# Nanobody variants against a Trichonephila clavata Pre-C2HC domain-containing protein

The target was a Pre-C2HC domain-containing protein from Trichonephila clavata.

Target sequence: MKQEFDSIPPLSERPLKVVIKGLLASTDINDIKTDLTNQGFPIIKVAQLTQRQSKFPLPLFMVEIRKHVPDAPDIFDLRKCCYLSVTVDWFRKRPGAT

Starting nanobody, numbered sequentially rather than by an antibody scheme: QVQLQESGGGLVQAGGSLRLSCAASGSVIRTYNMGWYRQAPGKEREFVAGIYKGGITVYADSVKGRFTISRDNDTVYLQMNSLKPEDTAVYYCAAVSDVYYDDDDDKAYWGQGTQVTVSS

Predicted complex (target, then binder):
Amino acid sequence: MKQEFDSIPPLSERPLKVVIKGLLASTDINDIKTDLTNQGFPIIKVAQLTQRQSKFPLPLFMVEIRKHVPDAPDIFDLRKCCYLSVTVDWFRKRPGAT
Amino acid sequence: QVQLQESGGGLVQAGGSLRLSCAASGSVIRTYNMGWYRQAPGKEREFVAGIYKGGITVYADSVKGRFTISRDNDTVYLQMNSLKPEDTAVYYCAAVSDVYYDDDDDKAYWGQGTQVTVSS
Repeated sequence: MKQEFDSIPPLSERPLKVVIKGLLASTDINDIKTDLTNQGFPIIKVAQLTQRQSKFPLPLFMVEIRKHVPDAPDIFDLRKCCYLSVTVDWFRKRPGAT
Repeated sequence: QVQLQESGGGLVQAGGSLRLSCAASGSVIRTYNMGWYRQAPGKEREFVAGIYKGGITVYADSVKGRFTISRDNDTVYLQMNSLKPEDTAVYYCAAVSDVYYDDDDDKAYWGQGTQVTVSS
């Protein structure tokens, strides 16, 4: 029996995860999501990173971005968020040295 | 060695206020980020409020607008207003390192805790 394959594959590839640096530790994650959405980024989730054991908040914000959205800007070109200058890195705990 | 001692807990009716204190040395307060955490029975310990070495404060969403963290030379405070029964927990003071990238060096020093009970 042949499977039905005429449907569009789901766009549910794992999202792109990045870390935004340069924001205040007190920044509201909803303000970050709103700002980035207004800039045209297809934001799924914003979360403030914490230290592993203590869970103390860090001035680092993980952002999940939907891939394969037509005409979406590249998050690595982001320069400003919430009126502050920011930088964007890949989300990971350590470089791939191990 | 880092030593932290909480005080100021107690029984209070809903809507009431308490002020917690955490005695620490000035060198601890200048060296570490300072935090308040709480743990209710059967639940995981959760972050409540923090103050960075440079004075920036951060709060859990559940306490924003009701709690205020502050410090002087040798004491960290948590002013708790508009208390609710769900604020009932043991509250812990912590001194937390600035290490962001090294999980083995993510060290925190904890006080013994002070009980806060909010009756309805």

Every structure and binding outcome described here was predicted by computation, and none was measured.

## Binder glycines beside target Phe56

Gly35Ser, in CDR1 of the binder, was predicted to destabilize the complex relative to the starting sequence, which remained the working design. Gly35 had only grazed target Phe56, and the serine variant could not be placed reliably on the target. The lack of a side chain at this position may have left room for the target's aromatic ring.

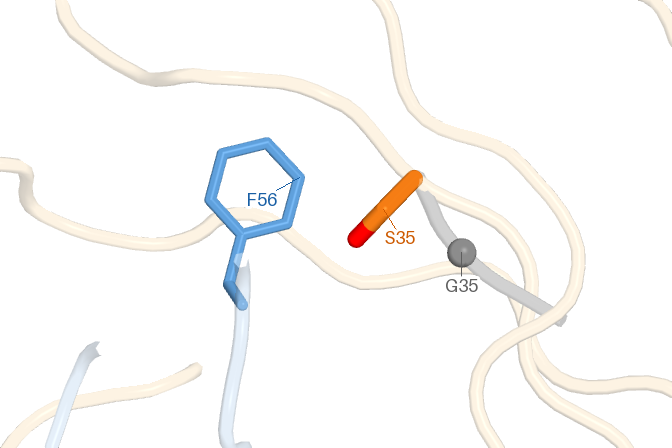
Gly35Ser beside target Phe56, with the old side chain in gray, the new one in orange and target residues in blue. Dashes in these pictures mark polar contacts in a single prediction; the description keeps to bonds found in a majority of the models.

Gly50Ser, in CDR2, was also predicted to destabilize the complex and was discarded. Gly50 had likewise lain at the edge of target Phe56, and with serine the binding orientation became uncertain. Even a small polar side chain may have crowded the space around the ring.

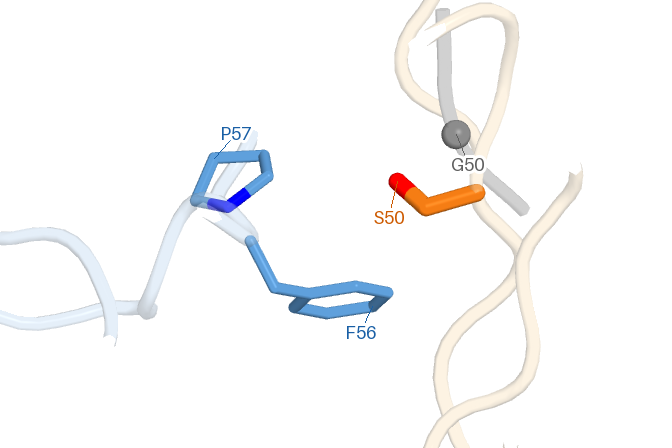
Gly50Ser with target Phe56 and Pro57.

## The CDR3 base and nearby CDR1 and CDR2 positions

For Val96Asp, in CDR3, the prediction was a less stable complex, so valine stayed. It had rested against target Ser54 and Phe56, whereas the aspartate variant gave no dependable model. A carboxylate is costly to remove from water, and an aromatic neighbor probably offered little compensation.

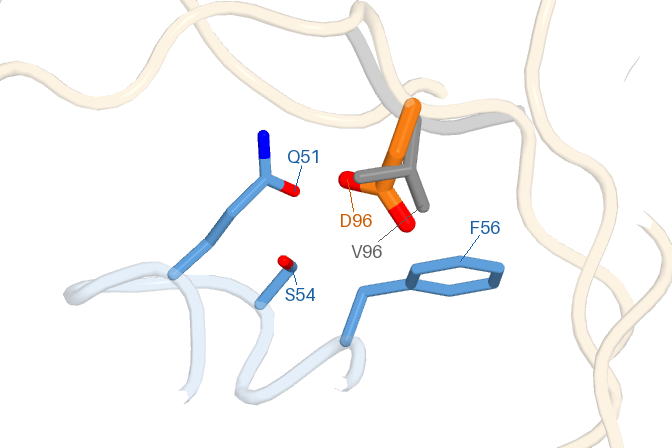
Val96Asp, laid onto the earlier design's pose, with target Gln51, Ser54 and Phe56.

Ser97Ile, also in CDR3, was predicted to leave stability about the same and was not adopted. Both residues formed a hydrogen bond to target Gln51 through their backbone, which could explain why the side chain mattered little. Elsewhere, binder Asp104 gained a salt bridge with target Arg94, while binder Tyr100 lost contact with target Leu58.

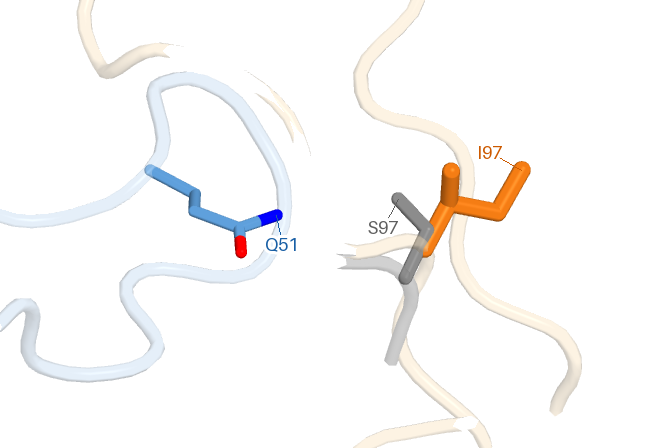
Ser97Ile with target Gln51.

The CDR1 change Asn33Val was predicted to destabilize the complex, and the working design kept asparagine. Asn33 had lain against target Phe56, but no trustworthy binding geometry emerged with valine. Greater hydrophobicity was thus not enough beside this ring, perhaps because a side chain branched close to the backbone fitted less well than the flat amide.

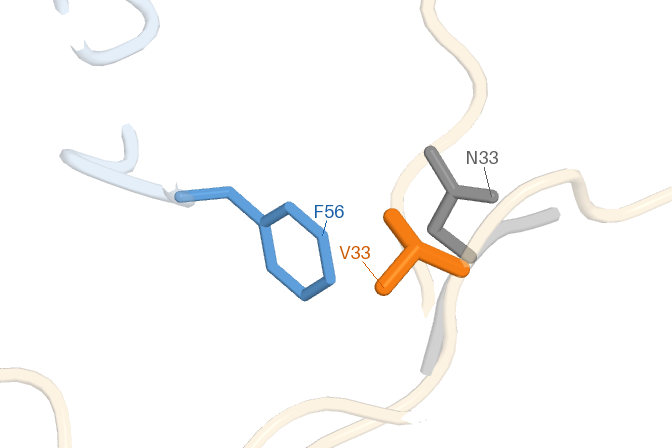
Asn33Val, laid onto the earlier design's pose, with target Phe56.

Val96Ile was predicted to destabilize the complex as well and was set aside. Valine's contacts with target Ser54 and Phe56 gave way to an uncertain placement of the whole binder. Isoleucine preserves the nonpolar, branched character of valine and adds only one carbon, so the contacts offered no clear explanation for its effect in this design.

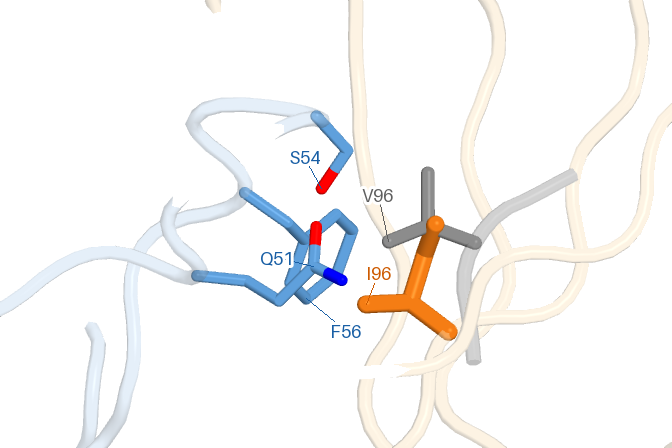
Val96Ile with target Gln51, Ser54 and Phe56.

With Val58Glu, in CDR2, the complex was predicted to be destabilized, and the change was dropped. Valine had sat against target Ala25, Ser26 and Pro57, while the glutamate variant lacked a well-defined binding mode. This uncharged, partly nonpolar patch probably suited a compact hydrophobic residue better than a long acidic one.

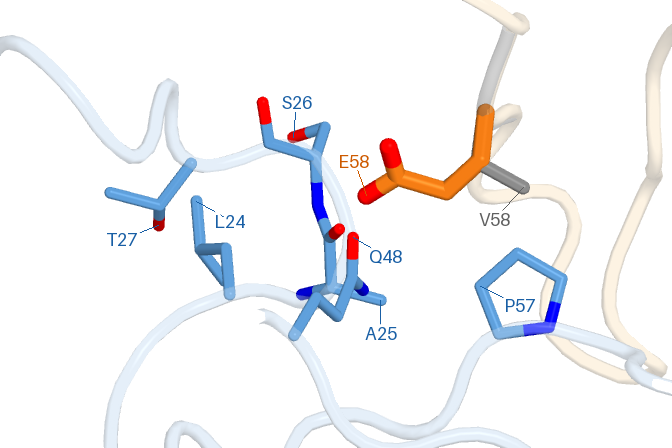
Val58Glu, laid onto the earlier design's pose, with target residues including Ala25, Ser26 and Pro57.

Ala108Trp, in CDR3, was predicted to destabilize the complex, leaving the starting sequence as the working design. Alanine had made only glancing contact with target Ser54, and the tryptophan variant could not be positioned with confidence. The light contact need not have signaled free space, since a large indole may have obstructed the approaching target loop.

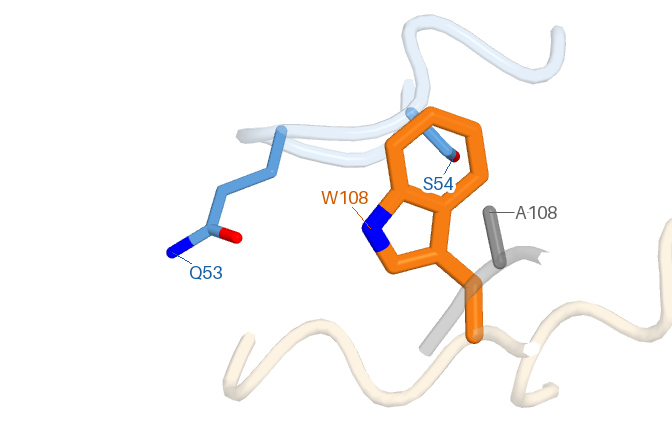
Ala108Trp with target Gln53 and Ser54.

## The middle of CDR3

Tyr101Asp was predicted to stabilize the complex, and this variant became the working design. Tyrosine had brushed target Lys21 and Arg94. Aspartate kept only a marginal contact with Arg94, and binder Tyr100 lost its contact with target Pro59. These contacts did not account for the gain, although a negative charge near basic target residues may have provided attraction at longer range.

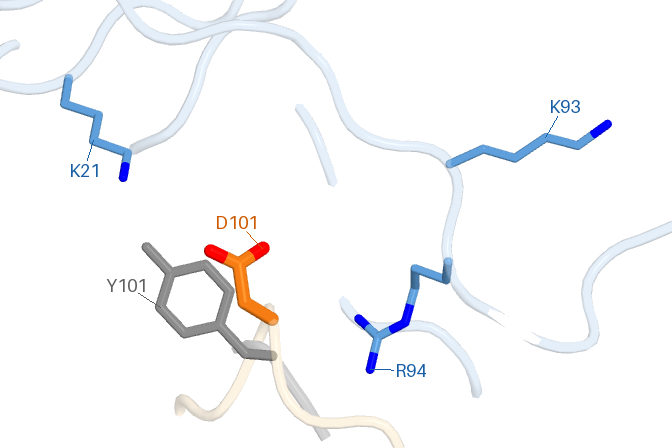
Tyr101Asp with target Lys21, Lys93 and Arg94.

Val99Tyr was predicted to destabilize the complex severely and was not retained. In the starting design, the backbone of Val99 had formed a hydrogen bond with target Gln51, but the tyrosine variant yielded no reliable arrangement of the two proteins. A bulky ring may have kept this stretch of CDR3 from lying close to the target.

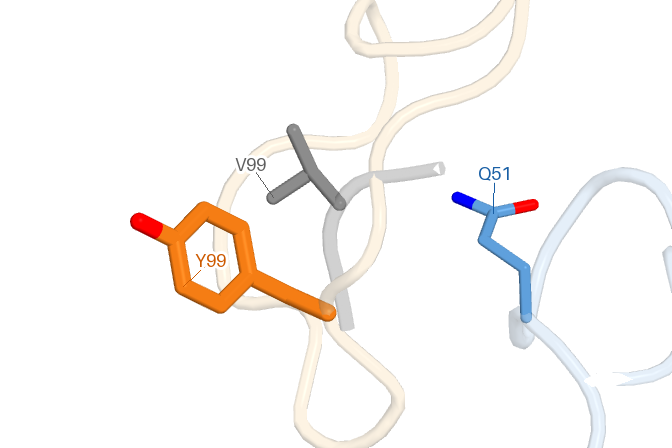
Val99Tyr with target Gln51.

## CDR2 near target Ala25

Ile56Thr was predicted to destabilize the complex, so isoleucine was kept. It had lightly touched target Ala25 and Ser26, whereas threonine made no consistent contact. Binder Tyr37 gained a hydrogen bond to target Ser54, and binder Tyr52 gained packing against target Pro57 and Pro59. However, target Gln51 lost its hydrogen bonds to the backbone of binder Ser97 and Val99, along with its contact with binder Asp106. The smaller, more polar residue may have let the binder shift at the expense of CDR3.

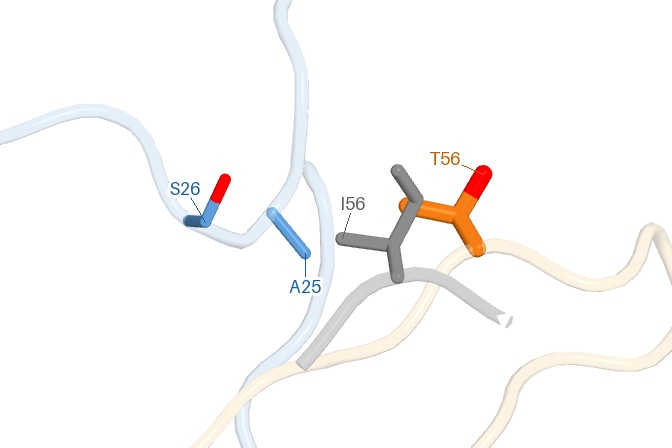
Ile56Thr with target Ala25 and Ser26.

Tyr52Phe gave a predicted stabilization of the complex and joined Tyr101Asp in the working design. Tyrosine had contacted target Ala25 and Phe56 and formed a hydrogen bond to the backbone of target Pro57. Phenylalanine gave up that bond, kept both packing partners and also lay against target Pro59. In these largely nonpolar surroundings, the fit of the ring apparently mattered more than the hydroxyl.

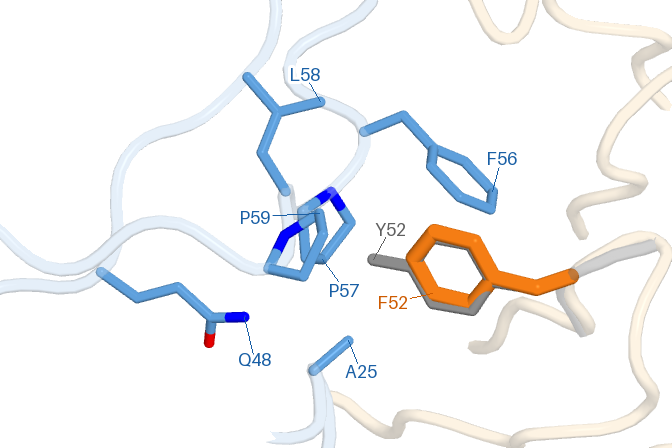
Tyr52Phe with target residues including Ala25, Phe56, Pro57 and Pro59.

Phe52Ser was predicted to destabilize the complex strongly and was discarded. The ring's contacts with target Ala25, Phe56 and Pro59 disappeared, and serine formed no lasting replacement. Binder Val96 gained contact with target Gln51, but binder Asp106 lost its hydrogen bond to the backbone of target Gln53. Serine was probably too small and polar to cover the vacated surface.

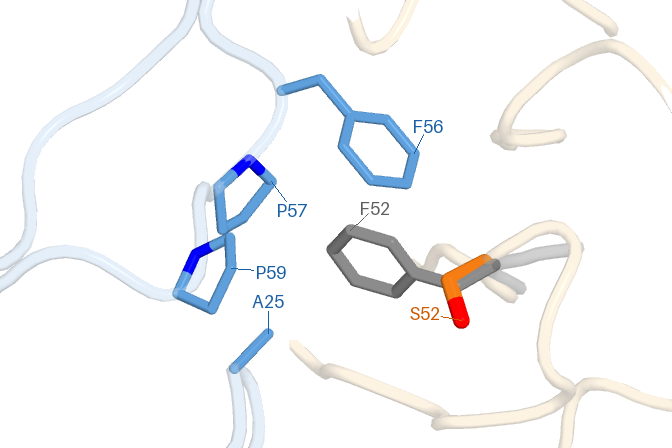
Phe52Ser with target Ala25, Phe56, Pro57 and Pro59.

For Phe52Trp, a large destabilization of the complex was again predicted, and phenylalanine remained. Tryptophan preserved the contacts with target Ala25, Phe56 and Pro59 and added target Leu58, so lost contacts could not explain the result. The larger ring system may have fitted only with strain. Taken together, the variants at this position suggested a site sized for a single six-membered ring.

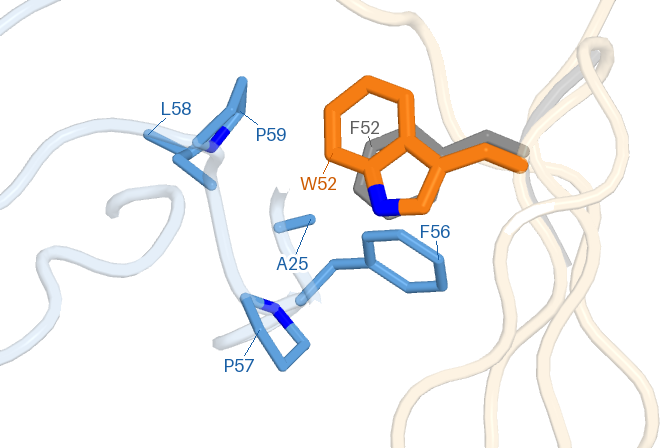
Phe52Trp with target Ala25, Phe56, Pro57, Leu58 and Pro59.

## CDR3 along the target loops

Val96Ile, now made in the design carrying Tyr52Phe/Tyr101Asp, was predicted to leave the stability of the complex essentially unchanged and was not carried forward. Valine here lay against target Phe56. Isoleucine touched both Phe56 and Ser54 of the target, and binder Asp106 gained a hydrogen bond to target Gln51. The same change had been unfavorable in the starting design, so tolerance of the extra carbon seemed to depend on the rest of the binder.

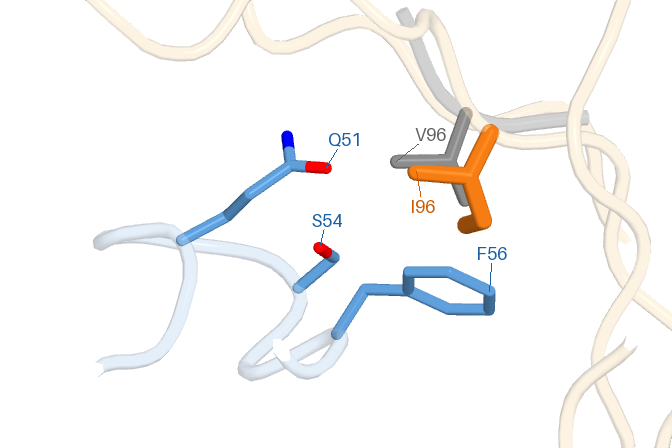
Val96Ile with target Gln51, Ser54 and Phe56.

Asp102Tyr was predicted to stabilize the complex and was taken into the working design. Aspartate had made no persistent contact with the target. Tyrosine settled against target Val19, Leu49, Leu60, Phe91 and Arg92, and formed a hydrogen bond to the Arg92 backbone. This mostly hydrophobic site plausibly suited a residue that could both bury a ring and pair with a backbone group.

The neighboring contacts shifted too. Binder Val99 gained packing against target Gln51, binder Asp105 formed a salt bridge with target Arg52, and binder Asp106 formed a hydrogen bond to Gln51. Binder Tyr100 lost contact with target Leu58 and Leu60, suggesting that the loop had resettled around the new tyrosine.

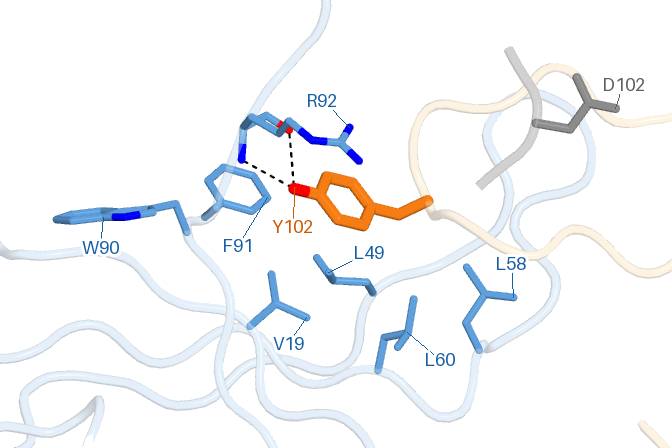
Asp102Tyr, with the old binder laid onto the new pose, among target residues including Val19, Leu49, Leu60, Phe91 and Arg92.

Asp104Gln made little difference to the predicted stability of the complex, and aspartate was retained. It had only skimmed target Arg52, and glutamine was similarly peripheral to target Arg52 and Arg94. This particular negative charge therefore appeared dispensable, despite the arginines nearby.

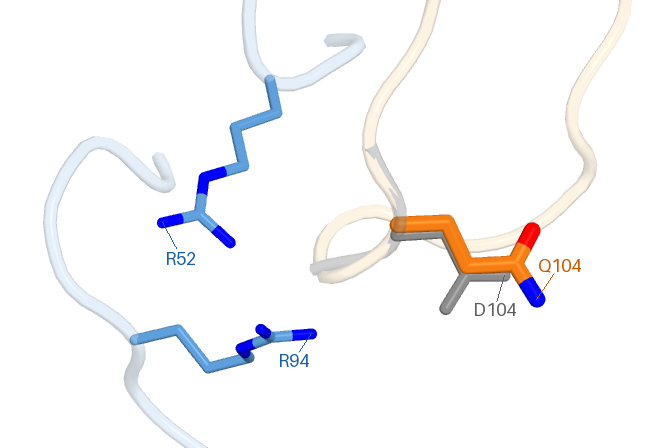
Asp104Gln with target Arg52 and Arg94.

Val99Gly was predicted neither to stabilize nor to destabilize the complex appreciably, and the working design kept valine. Its packing against target Gln51 and Leu58 dwindled to faint contact with glycine, and binder Asp106 lost its hydrogen bond to Gln51. Those interactions apparently contributed little on balance. Set beside the earlier Val99Tyr variant, this suggested that the position tolerated lost bulk more readily than added bulk.

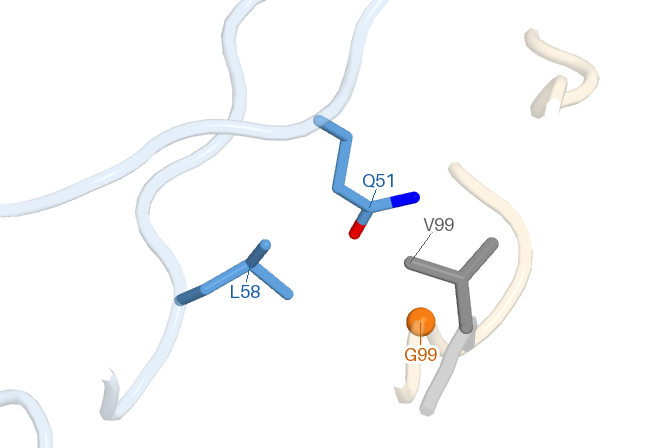
Val99Gly with target Gln51 and Leu58.

## The assembled interface

The best design carried Tyr52Phe/Tyr101Asp/Asp102Tyr. It was predicted to form a far more stable complex than the starting nanobody, although confidence in its modelled interface was only moderate.

Final sequence: QVQLQESGGGLVQAGGSLRLSCAASGSVIRTYNMGWYRQAPGKEREFVAGIFKGGITVYADSVKGRFTISRDNDTVYLQMNSLKPEDTAVYYCAAVSDVYDYDDDDKAYWGQGTQVTVSS

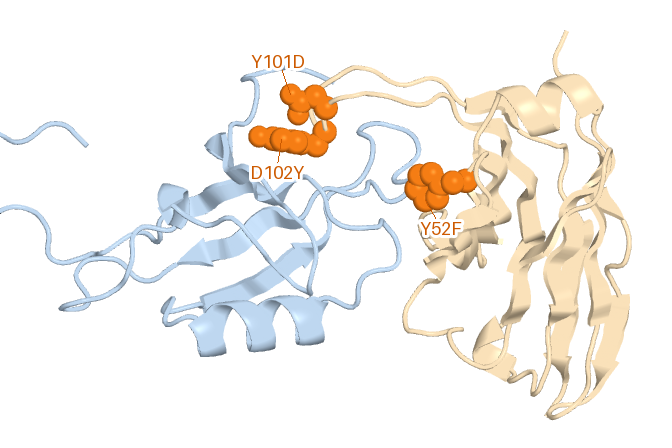
The whole final complex, with the target in pale blue, the binder in pale orange and the side chains that differ from the start as orange spheres.

## What the predictions favored against this target

Target Phe56 was a focus of the modelled interface, contacted by binder Asn33, Phe47, Phe52 and Val96. Around it, the predictions favored glycine at binder positions 35 and 50, asparagine at 33, phenylalanine at 52 and a compact nonpolar residue at 96. Aliphatic side chains were preferred at binder positions 56 and 58, which in the final model touched target Leu24, Ala25 and Pro57. A second anchor was binder Tyr102, whose ring occupied the hydrophobic site formed by target Val19, Leu49, Leu60 and Phe91.

Polar contacts completed the model. The backbone of binder Ser97 bonded to target Gln51, binder Tyr37 to the backbone of target Ser54, and binder Asp106 to target Gln51, Gln53 and Ser54. Binder Asp101 and Asp103 formed salt bridges with target Arg92, as binder Asp105 did with target Arg52. Of these aspartates, only Asp101 was examined by a change of its own.

The predictions disfavored acidic residues at binder positions 58 and 96, threonine at 56, valine at 33, serine in place of either glycine beside target Phe56, large aromatics at 99 and 108, and both serine and tryptophan at 52. Overall, they favored closely fitted side chains around target Phe56, an aromatic anchor beside target Phe91, and acidic CDR3 residues facing the target's basic side chains.